How does a small protein hold a surface that is greasy in the middle and charged around it? That is the problem posed by our target, late endosomal/lysosomal adaptor and MAPK and MTOR activator 4, here from Rhabditomorpha. Its F9, L10, I13, F72, I76, F83 and V85 offer hydrophobic surface, while K12, D15 and R87 bring charges that want partners. Everything I show, structures and binding outcomes alike, is computed, not measured.

Target sequence: MAVDTTFAFLSKIPDQCGYLVISDGAIVKSDGELSNREATMAIVEKILSNTNSGALPSSKFYQITVSYTDHFYTIIESGRYTFVVKRKLHA

The binder is a nanobody, which reaches out with three loops, CDR1 to CDR3. I number it straight along the chain.

Starting design: EVQLVESGGGLVQPGGSLRLSCVGSGRTDGIFEWGWYRQAPGQEPEFLARITRGGRANYADSVKGRFTISRDLAKSTVYLQMDYLKPEDTAVYYCNALSFGEAEPAWGQGTQVTVSS

In the starting model, binder F100 in CDR3 packs on target F9, S78 and F83. Around it, binder E33 pairs with target R87, R50 with D15, and E104 with K12. This is our first working design, and each substitution is judged against the working design of its moment.

We begin in CDR1 with F32N. F32 packs on target F9, I13, F61, T74 and I76, and its backbone hydrogen-bonds to Q63. The F32N variant is predicted to bind the target less avidly than the working design, so F32 stays. The model gives no reliable placement for N32; plausibly, a small polar side chain cannot replace that much hydrophobic packing here.

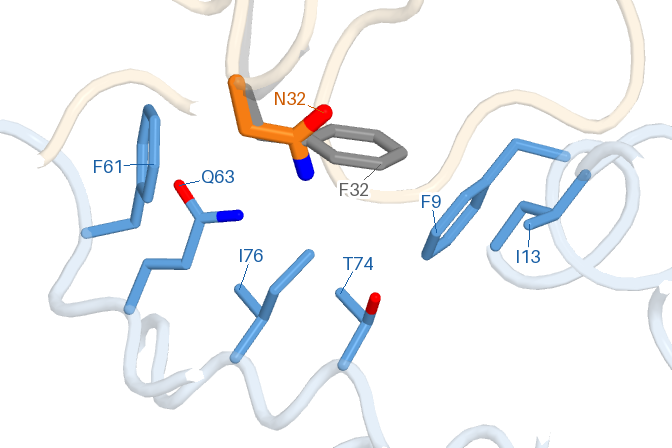
F32N laid onto the earlier design's pose, with the old side chain gray, the new one orange and target residues F9, I13, F61, Q63, T74 and I76 blue. Here and below, any dashes link polar atoms that lie close in one sampled model; only those that persist from model to model count as bonds in the text.

Next, S99Y in CDR3. S99 only grazes target F9. Variant S99Y is annotated, by prediction, as affinity-lowering, and we keep the serine. Y99 has no dependable position in the model, so the contacts explain nothing; the larger side chain may simply be hard to accommodate.

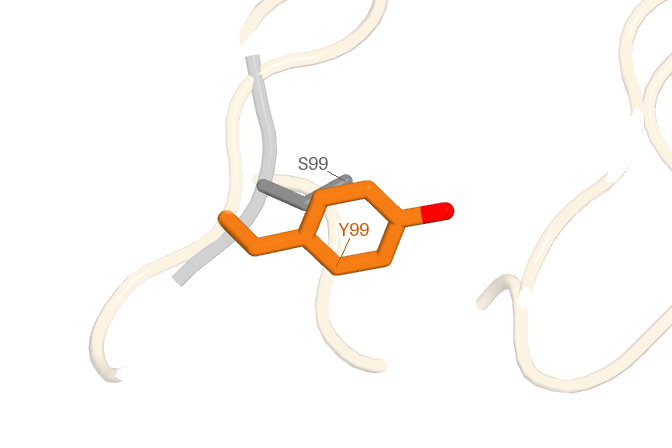
S99Y, with no target residue close enough to be drawn.

Now E104M, also in CDR3. E104 packs on target K12 and forms a salt bridge with it. For the binder carrying E104M, association with the target is predicted to be disfavored relative to the working design, which stands. M104 cannot be placed with confidence, but methionine has no charge to offer a lysine, and that is the likely cost.

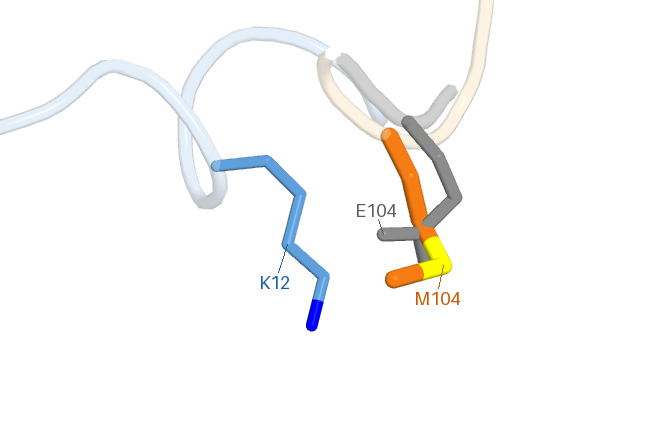
E104M beside target residue K12.

The next design pairs R56I in CDR2 with A103K in CDR3. R56 packs on target T65 and hydrogen-bonds to S67; A103 lightly touches A8, F9 and K12. What the pair produces, where the target is concerned, is tighter predicted binding, and both substitutions go forward. Yet I56 merely brushes T65, and K103 lightly touches the same three residues as before. The contacts don't explain the gain, and we cannot divide the credit.

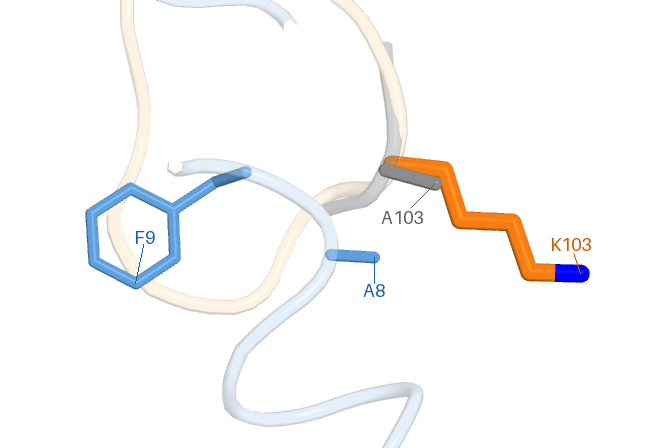
A103K near target residues A8 and F9.

Back to CDR1, with D29I and G30F together. In the current model both residues just graze target F61. Once the pair is in the sequence, affinity is predicted to be much lower, and neither is kept. Neither new side chain gets a trustworthy placement. Perhaps two bulky hydrophobic groups sit poorly where the contact is so slight.

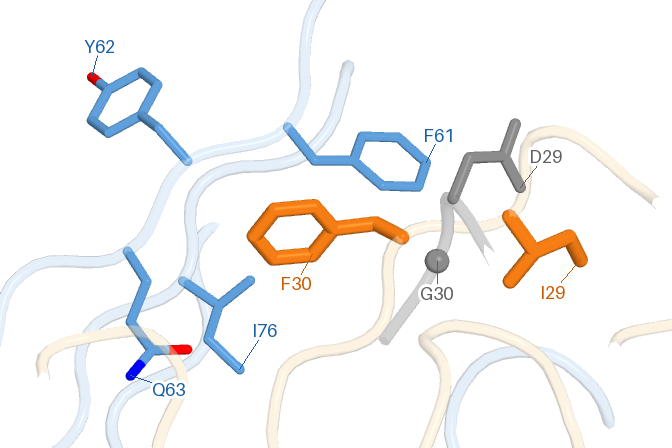
D29I and G30F near target residues F61, Y62, Q63 and I76.

Now a single substitution, G101R in CDR3. G101 lightly touches target T5 and F9. The G101R variant is predicted to bind the target more avidly than the working design, and it joins the sequence. R101 makes only a faint contact with S59, so the contacts leave this improvement unexplained.

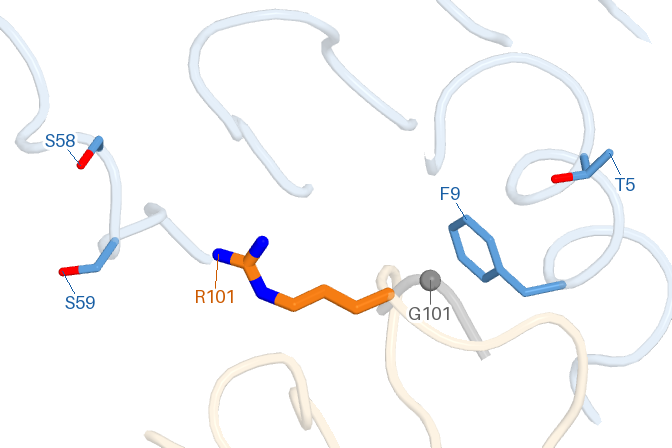
G101R near target residues T5, F9, S58 and S59.

F32L comes next, together with E102K. F32 now packs on target F9, T74 and I76 and keeps its backbone hydrogen bond to Q63; E102 grazes F9. The F32L, E102K variant is annotated, again by prediction, as strongly affinity-lowering. We set it aside. Neither new residue is placed reliably. Leucine is hydrophobic but lacks the aromatic ring, which may matter, though E102K could equally be to blame.

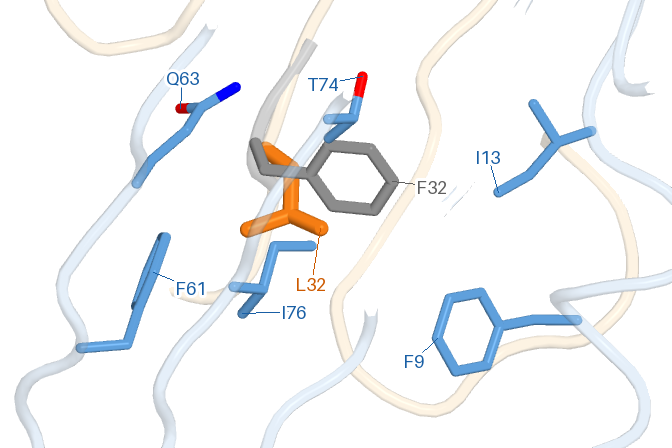
F32L laid onto the earlier design's pose, with target residues F9, I13, F61, Q63, T74 and I76.

Consider R50L with S99D. R50 in CDR2 has a salt bridge with target D15 and packs on F72, despite a like charge nearby at R87. S99 still grazes F9. For the binder carrying both, association is predicted to be far less favorable than for the working design, which we retain. The model settles on no pose for either side chain. Losing the positive charge opposite D15 is a reasonable suspect, but the two changes are not separated.

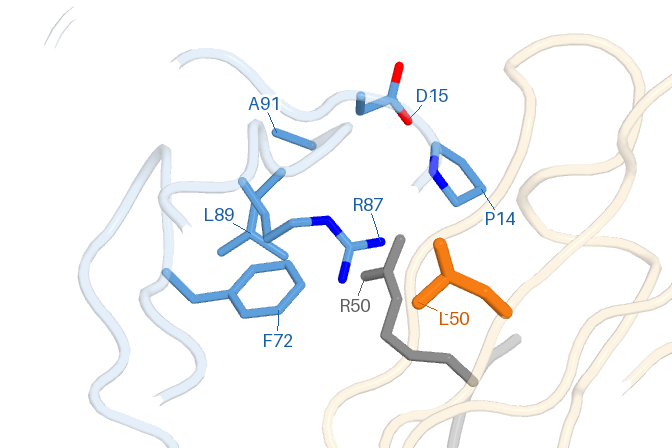
R50L near target residues P14, D15, F72, R87, L89 and A91.

E33D and T52N arrive together. E33 holds a salt bridge with target R87, and T52 packs on Q63. What they produce, where the target is concerned, is much weaker predicted binding, so both are dropped. Their contacts can't be read with confidence. Aspartate keeps the charge but is shorter, so it may reach R87 less well; T52N may also contribute.

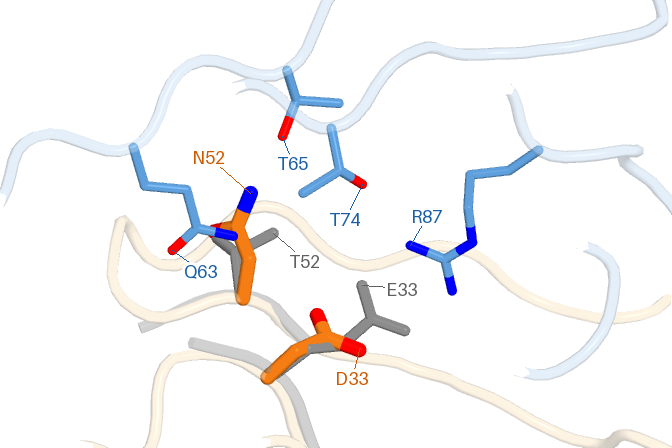
E33D and T52N laid onto the earlier design's pose, with target residues Q63, T65, T74 and R87.

F32L returns, now with K103A. F32's contacts are unchanged, while K103 shares a backbone-to-backbone hydrogen bond with target F9. Once both are in the sequence, affinity is predicted to be lower, and the working design is unchanged. The pose shifts: L32 packs on F9, Q63 and I76, and A103 barely meets A8 and K12. Binder E33 and R50 gain packing on P14, and T52 on F72, but R50 loses F72 and F100 loses F83. That lost hydrophobic packing may outweigh the gains.

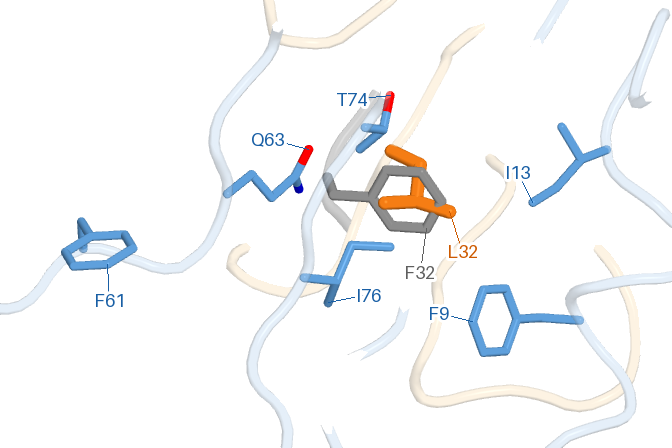
F32L near target residues F9, I13, F61, Q63, T74 and I76.

S99M tests the serine alone again, still with only a light touch on target F9. The S99M variant is predicted to bind the target far less avidly than the working design, so serine remains. M99 has no settled placement. Like tyrosine, methionine is bigger than serine, so crowding is possible, but the contacts cannot confirm it.

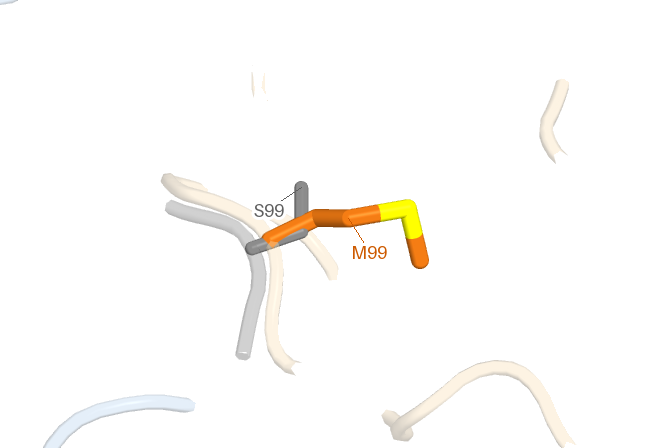
S99M, with no target residue close enough to be drawn.

Now E33Y with F100W. E33 pairs with target R87; F100 packs on F9, F61, I76, S78 and F83. The double variant is annotated as severely affinity-lowering, a prediction that keeps both original residues in place. Neither replacement is modelled reliably. Tyrosine gives up the negative charge facing R87, a likely loss, though the larger tryptophan may hurt too.

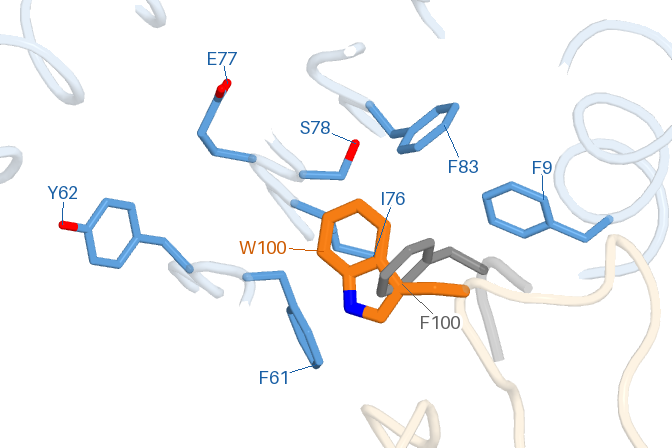
F100W laid onto the earlier design's pose, with target residues F9, F61, Y62, I76, E77, S78 and F83.

I31Y and R50S follow. I31 grazes target F61, while R50 still has its salt bridge with D15 and its packing on F72. For the binder carrying both, association is predicted to be strongly disfavored relative to the working design, and neither is adopted. No firm contacts emerge for the new residues. Serine, like leucine before it, cannot supply R50's positive charge, but I31Y clouds the comparison.

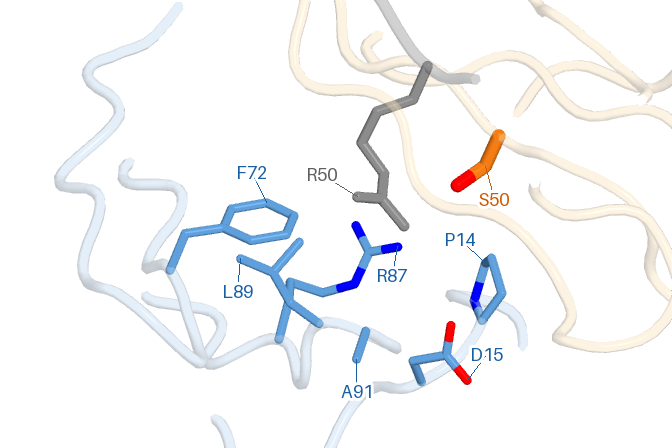
R50S near target residues P14, D15, F72, R87, L89 and A91.

At the other side of CDR3, K103V joins E104W. K103 has its backbone hydrogen bond with target F9, and E104 packs on K12. What this pair produces, where the target is concerned, is far weaker predicted binding; we keep K103 and E104. The new side chains have no dependable pose. Tryptophan, like methionine, lacks the negative charge that suits K12, although K103V may share the blame.

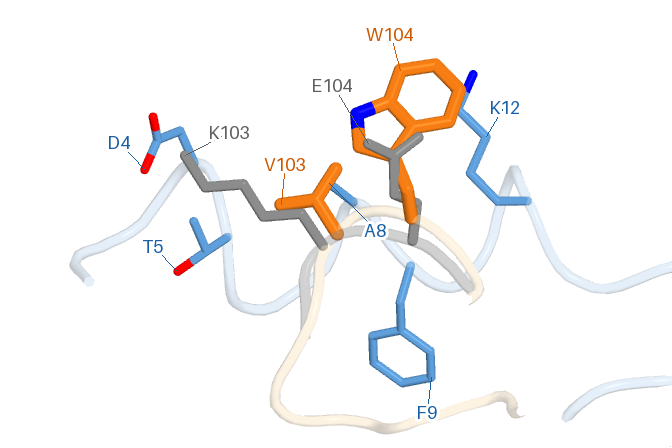
K103V and E104W near target residues D4, T5, A8, F9 and K12.

E33A and S99G shrink two side chains at once. E33 still pairs with target R87, and S99 still only brushes F9. Once both are in the sequence, affinity is predicted to be much lower, so the working design holds. Neither site can be read reliably in the model. Alanine cannot form the salt bridge, the likelier cost, though S99G is not cleared.

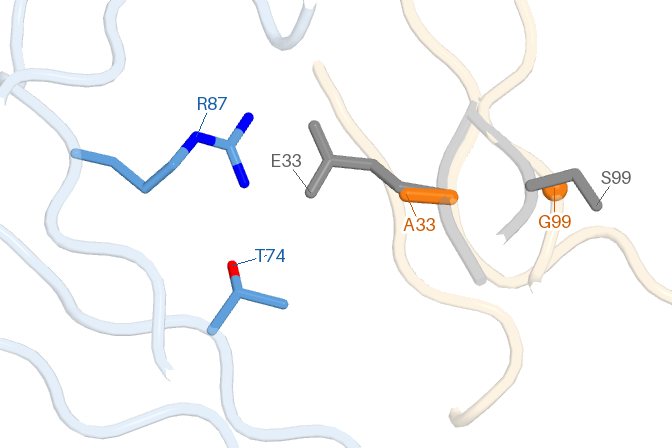
E33A and S99G laid onto the earlier design's pose, with target residues T74 and R87.

The next design has G30S in CDR1 and P105V in CDR3. G30 grazes target F61; P105 packs on K12. The G30S, P105V variant is predicted to bind the target more avidly than the working design, and both are carried forward. The pose shifts. V105 packs on F9, K12 and I13, S30 lightly touches Y62, and F100 gains L10 and V85 while losing S78. F32 gains packing on Q63 but loses F9 and its backbone hydrogen bond. The added hydrophobic contact probably helps, but the pair shares the credit.

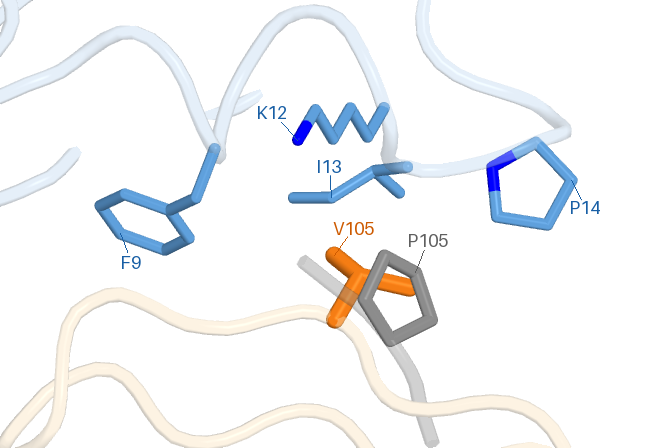
P105V near target residues F9, K12, I13 and P14.

That brings us to F100L. F100 now packs on target F9, L10, T74, I76, F83 and V85. Variant F100L is annotated, by prediction, as affinity-lowering, and F100 stays. L100 keeps only F9, I76 and F83. Elsewhere L98 loses I13 and K103 loses Y81, while T52 packs on Q63. The smaller, non-aromatic leucine probably fills this greasy site less completely.

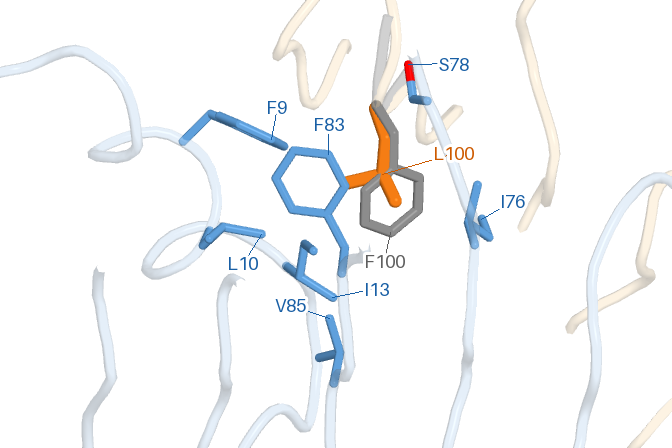
F100L near target residues F9, L10, I13, I76, S78, F83 and V85.

T52S is a gentler substitution: T52 merely grazes target Q63. For the binder carrying T52S, predicted association is about on par with the working design, and we leave threonine in place. S52 makes the same light contact. Both residues are small and polar, which probably explains the small difference.

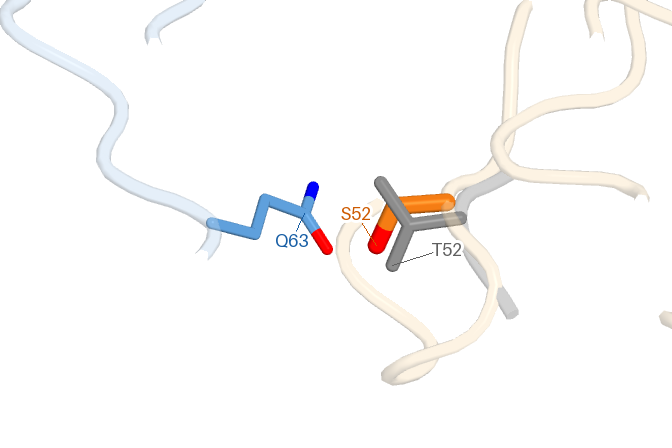
T52S near target residue Q63.

Now F32N again, in a changed setting. F32 packs on target Y62, Q63, T74 and I76, without its former F9 contact or backbone hydrogen bond. What F32N produces, where the target is concerned, is tighter predicted binding, and N32 enters the working design. It packs only on I76, while T52 now packs on Q63. Fewer contacts cannot explain a gain; perhaps the shifted pose simply leaves less for phenylalanine to lose.

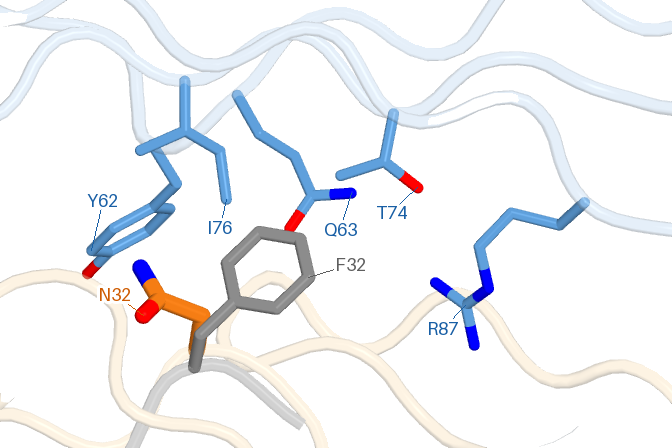
F32N near target residues Y62, Q63, T74, I76 and R87.

This is the best design overall, predicted to bind far better than the start, with a confidently modelled interface. It carries G30S, F32N, R56I, G101R, A103K and P105V.

Final design: EVQLVESGGGLVQPGGSLRLSCVGSGRTDSINEWGWYRQAPGQEPEFLARITRGGIANYADSVKGRFTISRDLAKSTVYLQMDYLKPEDTAVYYCNALSFREKEVAWGQGTQVTVSS

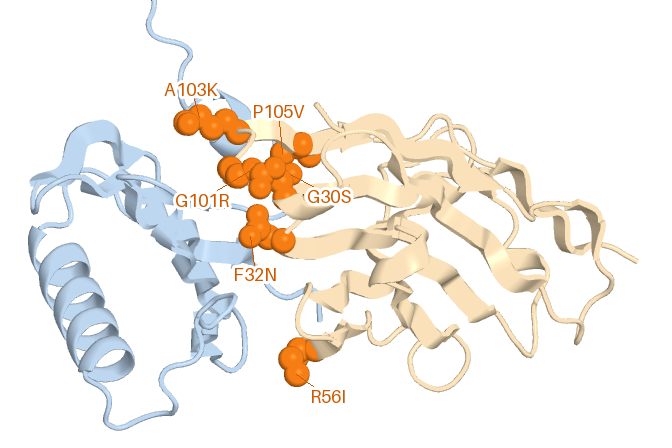
The whole final complex, with the target pale blue, the binder pale orange and the side chains that differ from the start shown as orange spheres.

So what does this target want? The predictions favor an aromatic F100 at the center, packed on target F9, L10, I13, I76, F83 and V85; leucine alone is predicted to cost affinity. Valine at 105 adds hydrophobic contact with F9 and I13, though it was tested only with G30S.

Around that center, keep charges matched: E33 for target R87, and R50 for D15. Every replacement at those two positions came with another change, so the evidence is suggestive. At 104, favor glutamate near K12; methionine alone is predicted to be worse.

Keep S99 small, and avoid tyrosine or methionine there. Position 52 tolerates threonine or serine. K103 packs on target T6, F7, F9 and Y81 in the final model, but its benefit was never isolated. R101 is favored without a clear contact to explain it.

Finally, retest when the pose moves. F32N is predicted to hurt in the starting design and help in the later one, so a side chain's value here depends on its surroundings.